Mutating a nanobody against a NikR nickel-binding domain

The target is a transcription factor NikR nickel binding C-terminal domain-containing protein.

Target sequence: MNYSSRSDAVRDAIHKFLQEHRWYHMLEHKSHFLLSLLYEEGSKHQVTEVLHRHNRVIHSSSHTHFDGRCADQLVLLGPGADIAALMRELAGVKDVRVCNCIV

Starting nanobody, numbered sequentially along the chain: QVQLQESGGGLVQAGGSLRLSCAASGSIFSDYSVGWYRQAPGKQRELVAVIYDDSGYYADSVKGRFTISRDNAKNTVYLQMDSLRPEDTAVYYCNALSMSKGDGNYWGQGTQVTVSS

Folding the sequences together gives this model.
């Protein structure tokens, strides 16, 4: 056994732990956060409204269209509780997929 | 790069009206959703109204009294504020957030609105 599989498992556990630790830390402190959204054009008005209600944590945004869908990339900066509130509200919008990366 | 300039603020009696303007330079507003926000002393900045695709969205506290509109030829967004109340007193900020082809999140410097009783 050369640790290929076990090394991968340990590495994956470390990455998950660091992501959870950073998320936990973000709830107590300011952090940078990259958020990706994928949604149907029919949901754009709801997404737009949610983003504006939480604009205090949005450092920057970009938007692209492809195949009848919208893809947003958001750079977030702010208190973790405020970022969590944005994410919870986005999860409540129909047909919106949220993918996040702690930076 | 987008630069935003608010104007039209001032002192008005309760029940009066003001029209705020947000003029953009650099990029065309049609590529952004534009929001008006306000901040009273000691309070957090709050959303007042948003325009995207010529549709307006309003906070409950201003619905029926405020109207947001856009003039793409002048690259300007307006906030018509009617039936003003003392609680509408705040610094009003314009914001442009990319929701089409543009990118970024841009803020103006703010304009003071004061409503006297």
């Amino acid at each position: 056994m050369n640790y290929s599989s076990r090394s991968d498992a340990v590495r994956d556990a470390i990455h998950k732990f660091l992501q959870e630790h950073r998320w936990y830390h973000m709830l107590e402190h300011k952090s940078h956060f990259l958020l990706s959204l994928l949604y149907e054009e029919g949901s754009k008005h709801q997404v737009t409204e949610v983003l504006h209600r939480h604009n205090r944590v949005i450092h920057s945004s970009s938007h692209t269209h492809f195949d009848g869908r919208c893809a947003d990339q958001l750079v977030l900066l702010g208190p973790g509780a405020d970022i969590a509130a944005l994410m919870r509200e986005l999860a409540g919008v129909k047909d919106v997929r949220v993918c996040n990366c702690i930076v | 790069q987008v630069q935003l300039q608010e104007s039209g603020g001032g002192l008005v009696q309760a029940g009066g009206s003001l029209r705020l303007s947000c003029a953009a330079s650099g990029s065309i507003f049609s590529d952004y959703s534009v929001g008006w926000y306000r901040q009273a002393p000691g309070k957090q900045r709050e959303l007042v109204a948003v325009i995207y695709d010529d549709s307006g969205y309003y906070a409950d506290s201003v619905k029926g009294r405020f109207t947001i509109s856009r003039d793409n030829a002048k690259n300007t967004v307006y906030l018509q504020m009617d039936s003003l109340r003392p609680e509408d007193t705040a610094v009003y900020y314009c914001n442009a957030l990319s929701m089409s082809k543009g990118d970024g999140n841009y803020w103006g410097q703010g304009t003071q609105v004061t409503v006297s009783s």

All structures and binding outcomes here are computer predictions, reflecting how a model rates the interface rather than any measurement.

1. What does Ser100Tyr do in the nanobody's CDR3? It is predicted to be neutral. Serine and tyrosine both just graze the target's His63, so the ring adds little, and the starting sequence remains the working design.

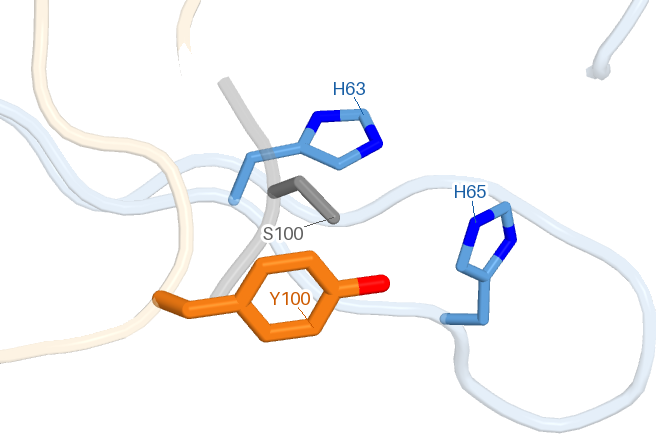
Ser100Tyr near target His63 and His65, with the old binder laid onto the new pose; in close-ups, old side chains are gray, new ones orange and target residues blue. Throughout, dashed lines are the polar contacts of just the one model drawn; the text counts only contacts that most of the models share.

2. How does Val50Thr in CDR2 fare? It scores below the working design and is dropped. Valine packs against His52 on a target helix, whereas the threonine variant cannot be placed reliably. The two side chains are similar in shape, which suggests that this spot prefers a nonpolar group to a hydroxyl.

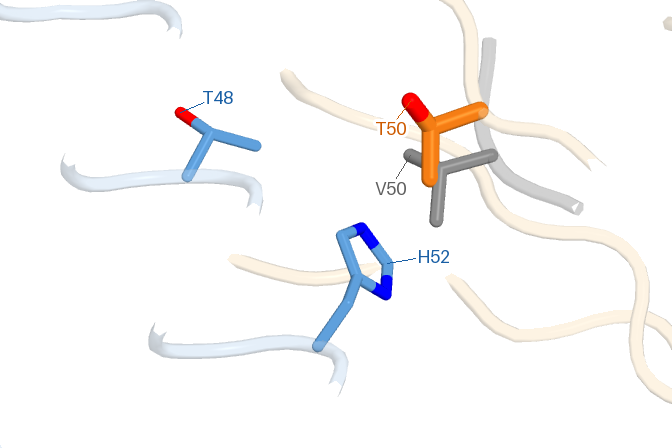
Val50Thr with target Thr48 and His52.

3. What follows from pairing Ser33Ala in CDR1 with Ser98Arg in CDR3? The result is a large predicted loss, so neither is kept. Ser33 hydrogen-bonds to the target's His52, and Ser98 makes a backbone hydrogen bond to its Ser61. Alanine lacks the hydroxyl and arginine adds bulk, but without a dependable pose their effects cannot be separated.

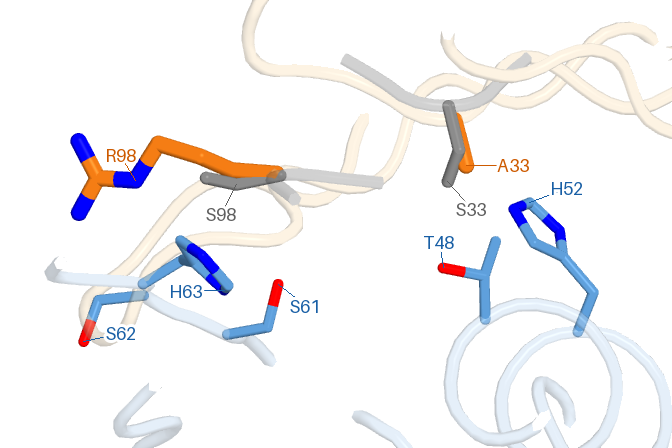
Ser33Ala and Ser98Arg laid onto the earlier pose, with target Thr48, His52, Ser61, Ser62 and His63.

4. And Val34Leu in CDR1 together with Ser100Thr? The calculation strongly disfavors the pair, which is discarded. Val34 only brushes the target's His52, as Ser100 does its His63, and the variant's binding mode is uncertain. Such faint contacts do not explain the loss.

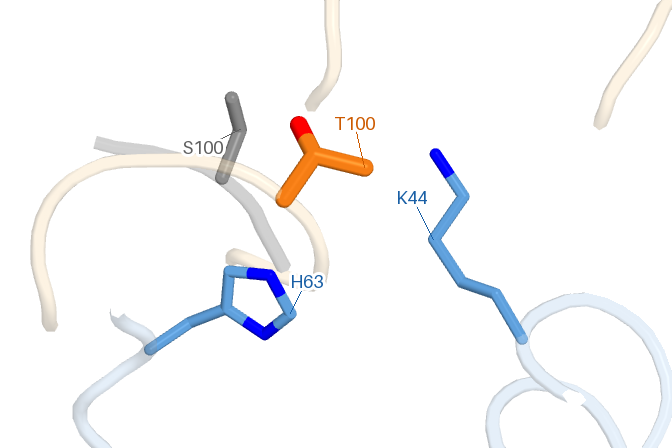
Ser100Thr with target Lys44 and His63.

5. How does the model respond to Asn95Arg at the base of CDR3? It rates the variant far less likely to bind, and no convincing complex emerges. Asn95, which is retained, hydrogen-bonds to the target's Asn55. A long, charged arginine may not fit where a short amide does.

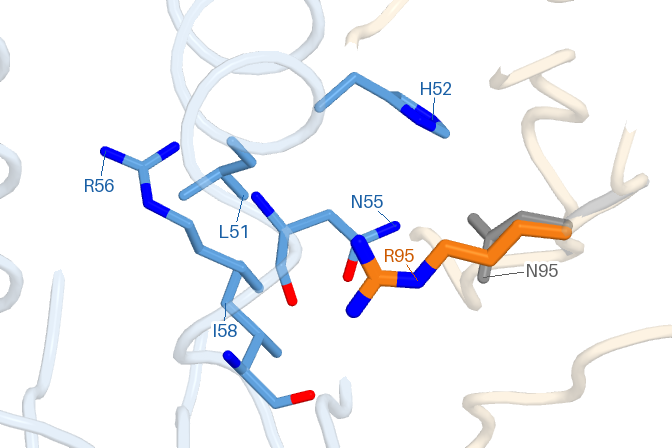
Asn95Arg laid onto the earlier pose, with target Leu51, His52, Asn55, Arg56 and Ile58.

6. What happens when Val50Phe joins Leu97Ile in CDR3? The variant scores about level with the working design and does not replace it. Phe50 keeps valine's contact with the target's His52 and also reaches Thr48 and Glu49, while the nanobody's Met99 gains a backbone hydrogen bond to target His63. However, Leu97 packs against target Leu51, His52 and Ile58, whereas Ile97 only skims Leu51, His52 and Ser61. The changes may cancel.

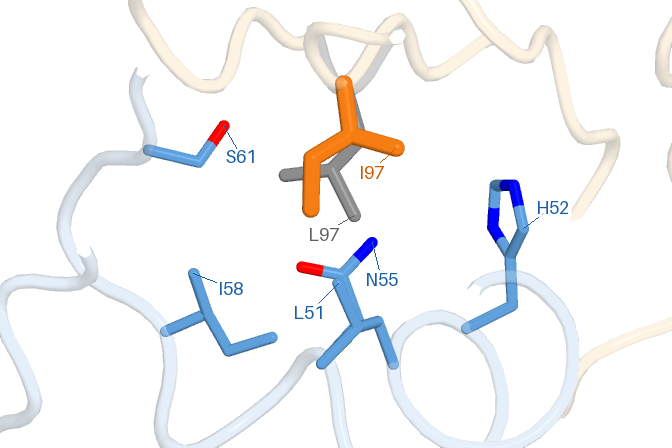
Leu97Ile with target Leu51, His52, Asn55, Ile58 and Ser61.

7. What comes of Gly56Thr and Tyr57Ile in CDR2? They bring a large predicted gain, and this variant becomes the working design. Gly56 has no lasting contact and Tyr57 hardly reaches the target's Glu49. Now Thr56 grazes target His45, and Ile57 packs along the helix against His45, Thr48 and Glu49.

Elsewhere, the nanobody's Tyr52 gains a hydrogen bond to His45, its Asp53 a salt bridge with target Lys44, and its Tyr37 packing against target His52. A compact, branched side chain may let CDR2 settle closer, though neither mutation is tested alone.

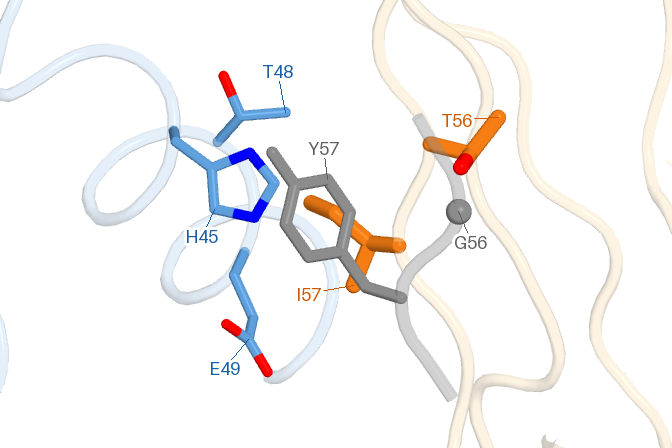
Tyr57Ile and Gly56Thr with target His45, Thr48 and Glu49.

8. Does Asp54Glu in CDR2 change the prediction? Not appreciably, so aspartate stays. Neither acid holds a steady contact with the target. The nanobody's Met99 picks up packing against target Thr48, without evident benefit.

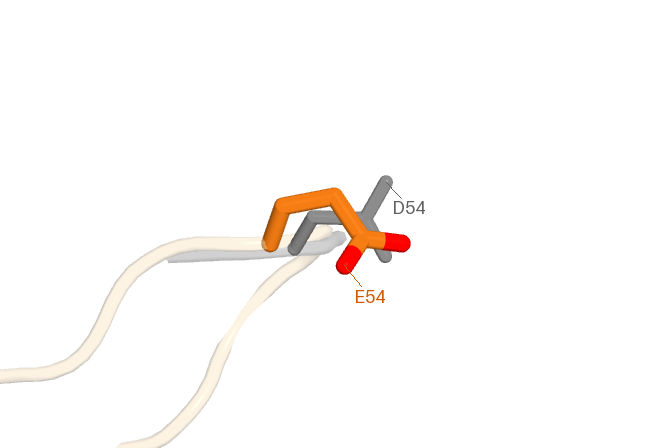
Asp54Glu, with no target residue close enough to draw.

9. What is the effect of Ser100Glu with Lys101Pro in CDR3? The pair is predicted to be deleterious and is left behind. Glu100 adds glancing contacts with the target's Lys44 and His65 to the one serine has with His63. Pro101 brushes target His63 and Thr64, where lysine has no steady partner. Proline might constrain the loop awkwardly, but the contacts leave the cause open.

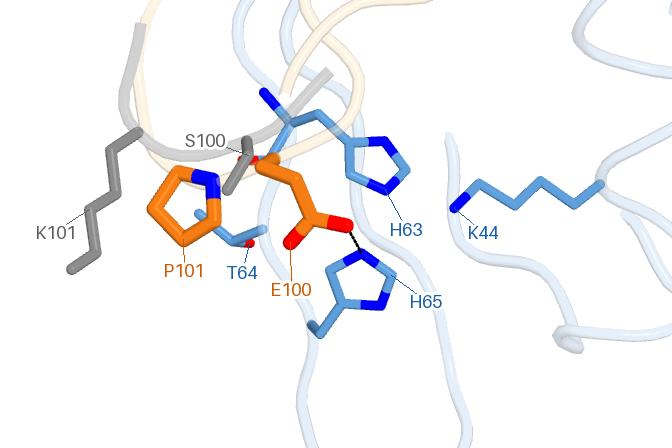
Ser100Glu and Lys101Pro with target Lys44, His63, Thr64 and His65.

10. How do Ser33Leu and, in CDR3, Gly104Phe fare together? They score far below the working design and are rejected. Ser33 packs against and hydrogen-bonds to the target's His52, while Gly104 hydrogen-bonds through its backbone to target Ser61. Either bulky replacement could disturb these contacts, and the pose is too uncertain to say which.

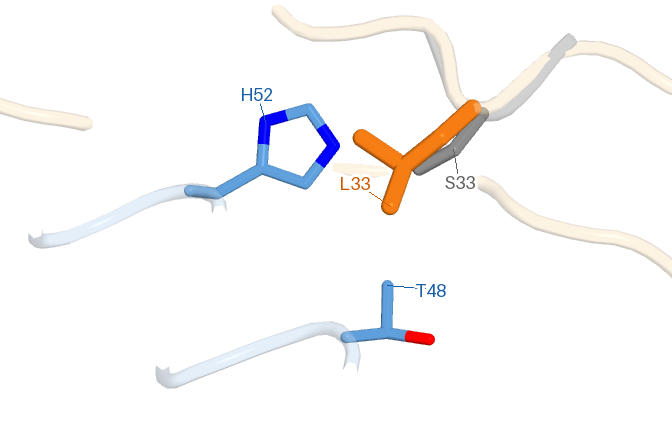
Ser33Leu laid onto the earlier pose, with target Thr48 and His52.

11. What does Leu97Phe do? It makes binding less likely, by the model, so leucine stays. Leu97 packs against the target's His52, Ile58 and Ser61; phenylalanine keeps only Ile58 and adds Asn55. The nanobody's Met99 and Gly102 gain contacts, but its Tyr37 loses a hydrogen bond to His52, and its Tyr52 and Asp53 lose their packing and salt bridge with target Lys44. The ring seems to shift the nanobody on the helix.

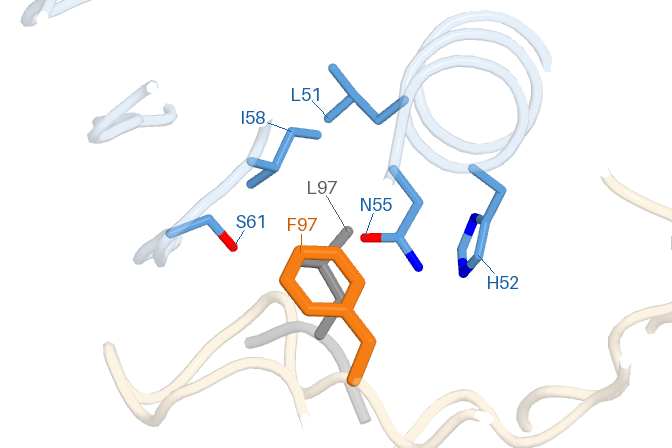
Leu97Phe with target Leu51, His52, Asn55, Ile58 and Ser61.

12. What about Gly35His in CDR1 with Tyr52His in CDR2? This is a large predicted loss, with no trustworthy pose, and neither is adopted. Gly35 lightly touches the target's His52. The nanobody's Tyr52 packs against target Lys44, His45 and Thr48 and hydrogen-bonds to His45. Crowding at position 35, a shorter reach at position 52, or both could be responsible.

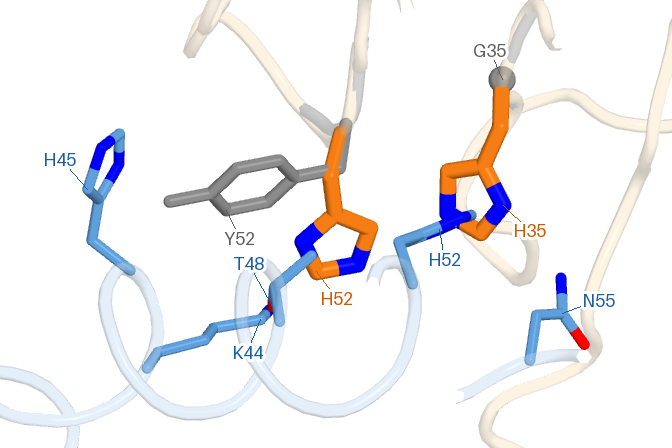
Tyr52His and Gly35His laid onto the earlier pose, with target Lys44, His45, Thr48, His52 and Asn55.

13. How is Asn95Tyr rated? It is heavily disfavored by the calculation and is dropped. The amide that hydrogen-bonds to the target's Asn55 is gone, and the model finds no clear docking. With arginine also disfavored, the position appears to need a small polar side chain.

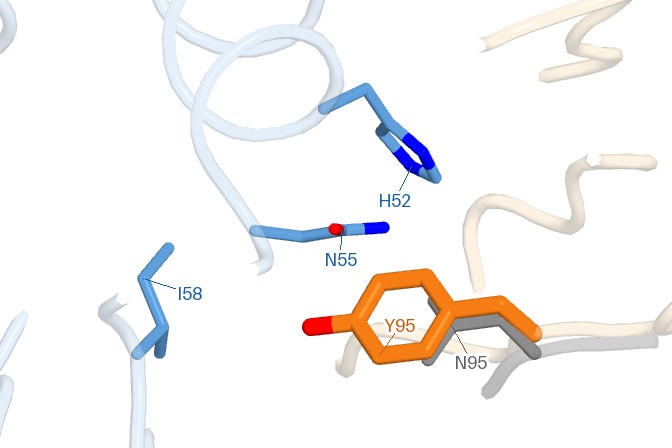
Asn95Tyr with target His52, Asn55 and Ile58.

14. Does Ser33Thr make a difference? Yes, it gives a predicted loss, and serine is retained. Threonine still packs against the target's His52 but no longer hydrogen-bonds to it, and a new backbone bond between nanobody Asn105 and target His59 does not compensate. The extra methyl may misorient the hydroxyl. The alanine and leucine variants are consistent with this bond mattering, though each carries a second mutation.

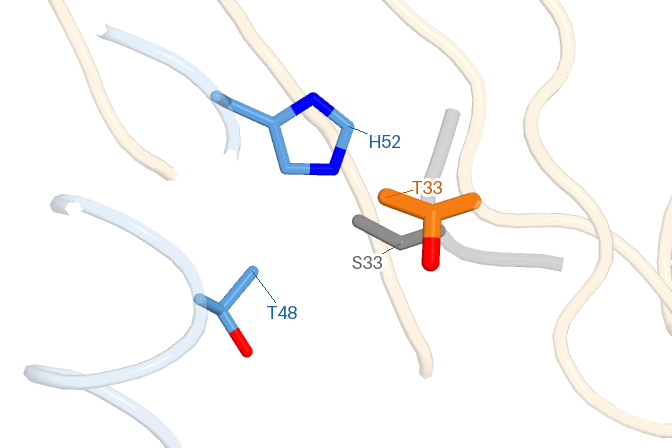
Ser33Thr with target Thr48 and His52.

15. What results from Gly104Gln? It is predicted to be beneficial and enters the working design. Glutamine gives up glycine's backbone bonds to the target's Ser61 and merely brushes His59 and Ser60, while nanobody Tyr37 loses its packing on target His52. In return, the nanobody's Ser100, Asp103 and Asn105 form backbone-to-backbone hydrogen bonds with target His63, Ser61 and His59, respectively. The gain probably comes from CDR3 pairing more fully with this strand.

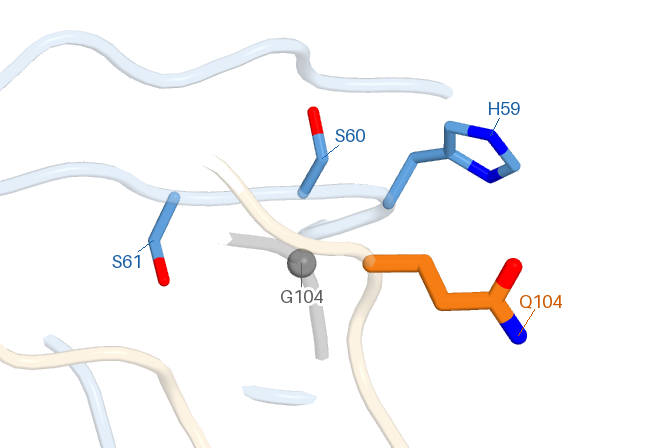
Gly104Gln with target His59, Ser60 and Ser61.

16. What does Ser98Arg do on its own? It scores below the working design and is not kept. Arginine preserves serine's backbone bond to the target's Ser61 and adds hydrogen bonds to Tyr39 and Thr48, a salt bridge with Asp72 and broad packing. Yet nanobody Ser100 loses its backbone pairing with target His63, and nanobody Tyr37 its bond to the backbone of target His52. Those losses, or the cost of burying a charge, may outweigh the additions.

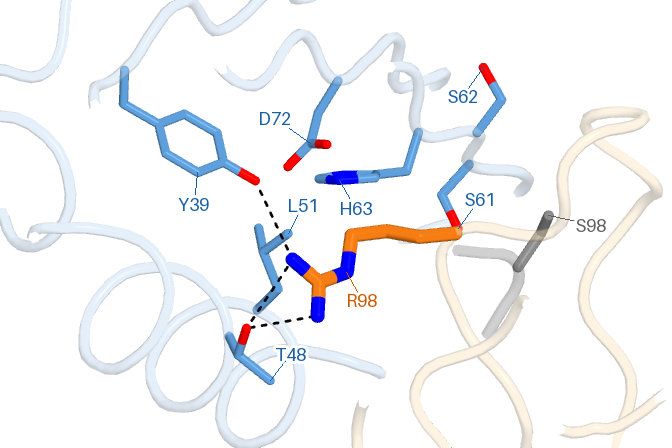
Ser98Arg with target Tyr39, Thr48, Leu51, Ser61, Ser62, His63 and Asp72.

The best design is variant 15, carrying Gly56Thr, Tyr57Ile and Gly104Gln. It scores far above the start, and its predicted interface is moderately confident.

Final sequence: QVQLQESGGGLVQAGGSLRLSCAASGSIFSDYSVGWYRQAPGKQRELVAVIYDDSTIYADSVKGRFTISRDNAKNTVYLQMDSLRPEDTAVYYCNALSMSKGDQNYWGQGTQVTVSS

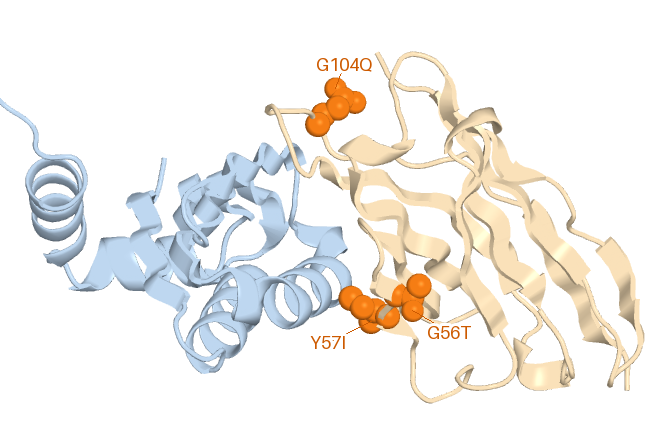
The final complex, with the target pale blue, the binder pale orange and side chains that differ from the start as orange spheres.

The predictions favor a binder that engages both the target's helical face and its strand. Around target His52, they favor serine at nanobody position 33, a nonpolar residue at 50 and leucine at 97, alongside framework Tyr37 and Leu47. Target Asn55 is best met by the small amide of Asn95, supported by the nanobody's Tyr37, Asn105 and Trp107.

Along target Lys44, His45, Thr48 and Glu49, the favored CDR2 combines an aromatic Tyr52, an acidic Asp53 and a branched Ile57 next to Thr56. Target His59, Ser61 and His63 call for backbone pairing with CDR3, which is fullest with glutamine at 104.

The calculations argue against bulk at nanobody positions 95 and 98, an aromatic ring at 97, a polar group at 50 and replacing Ser33. Extra contacts are not predicted to help when existing hydrogen bonds and salt bridges around them are lost, unless, as with the strand pairing, the new arrangement more than makes up for them.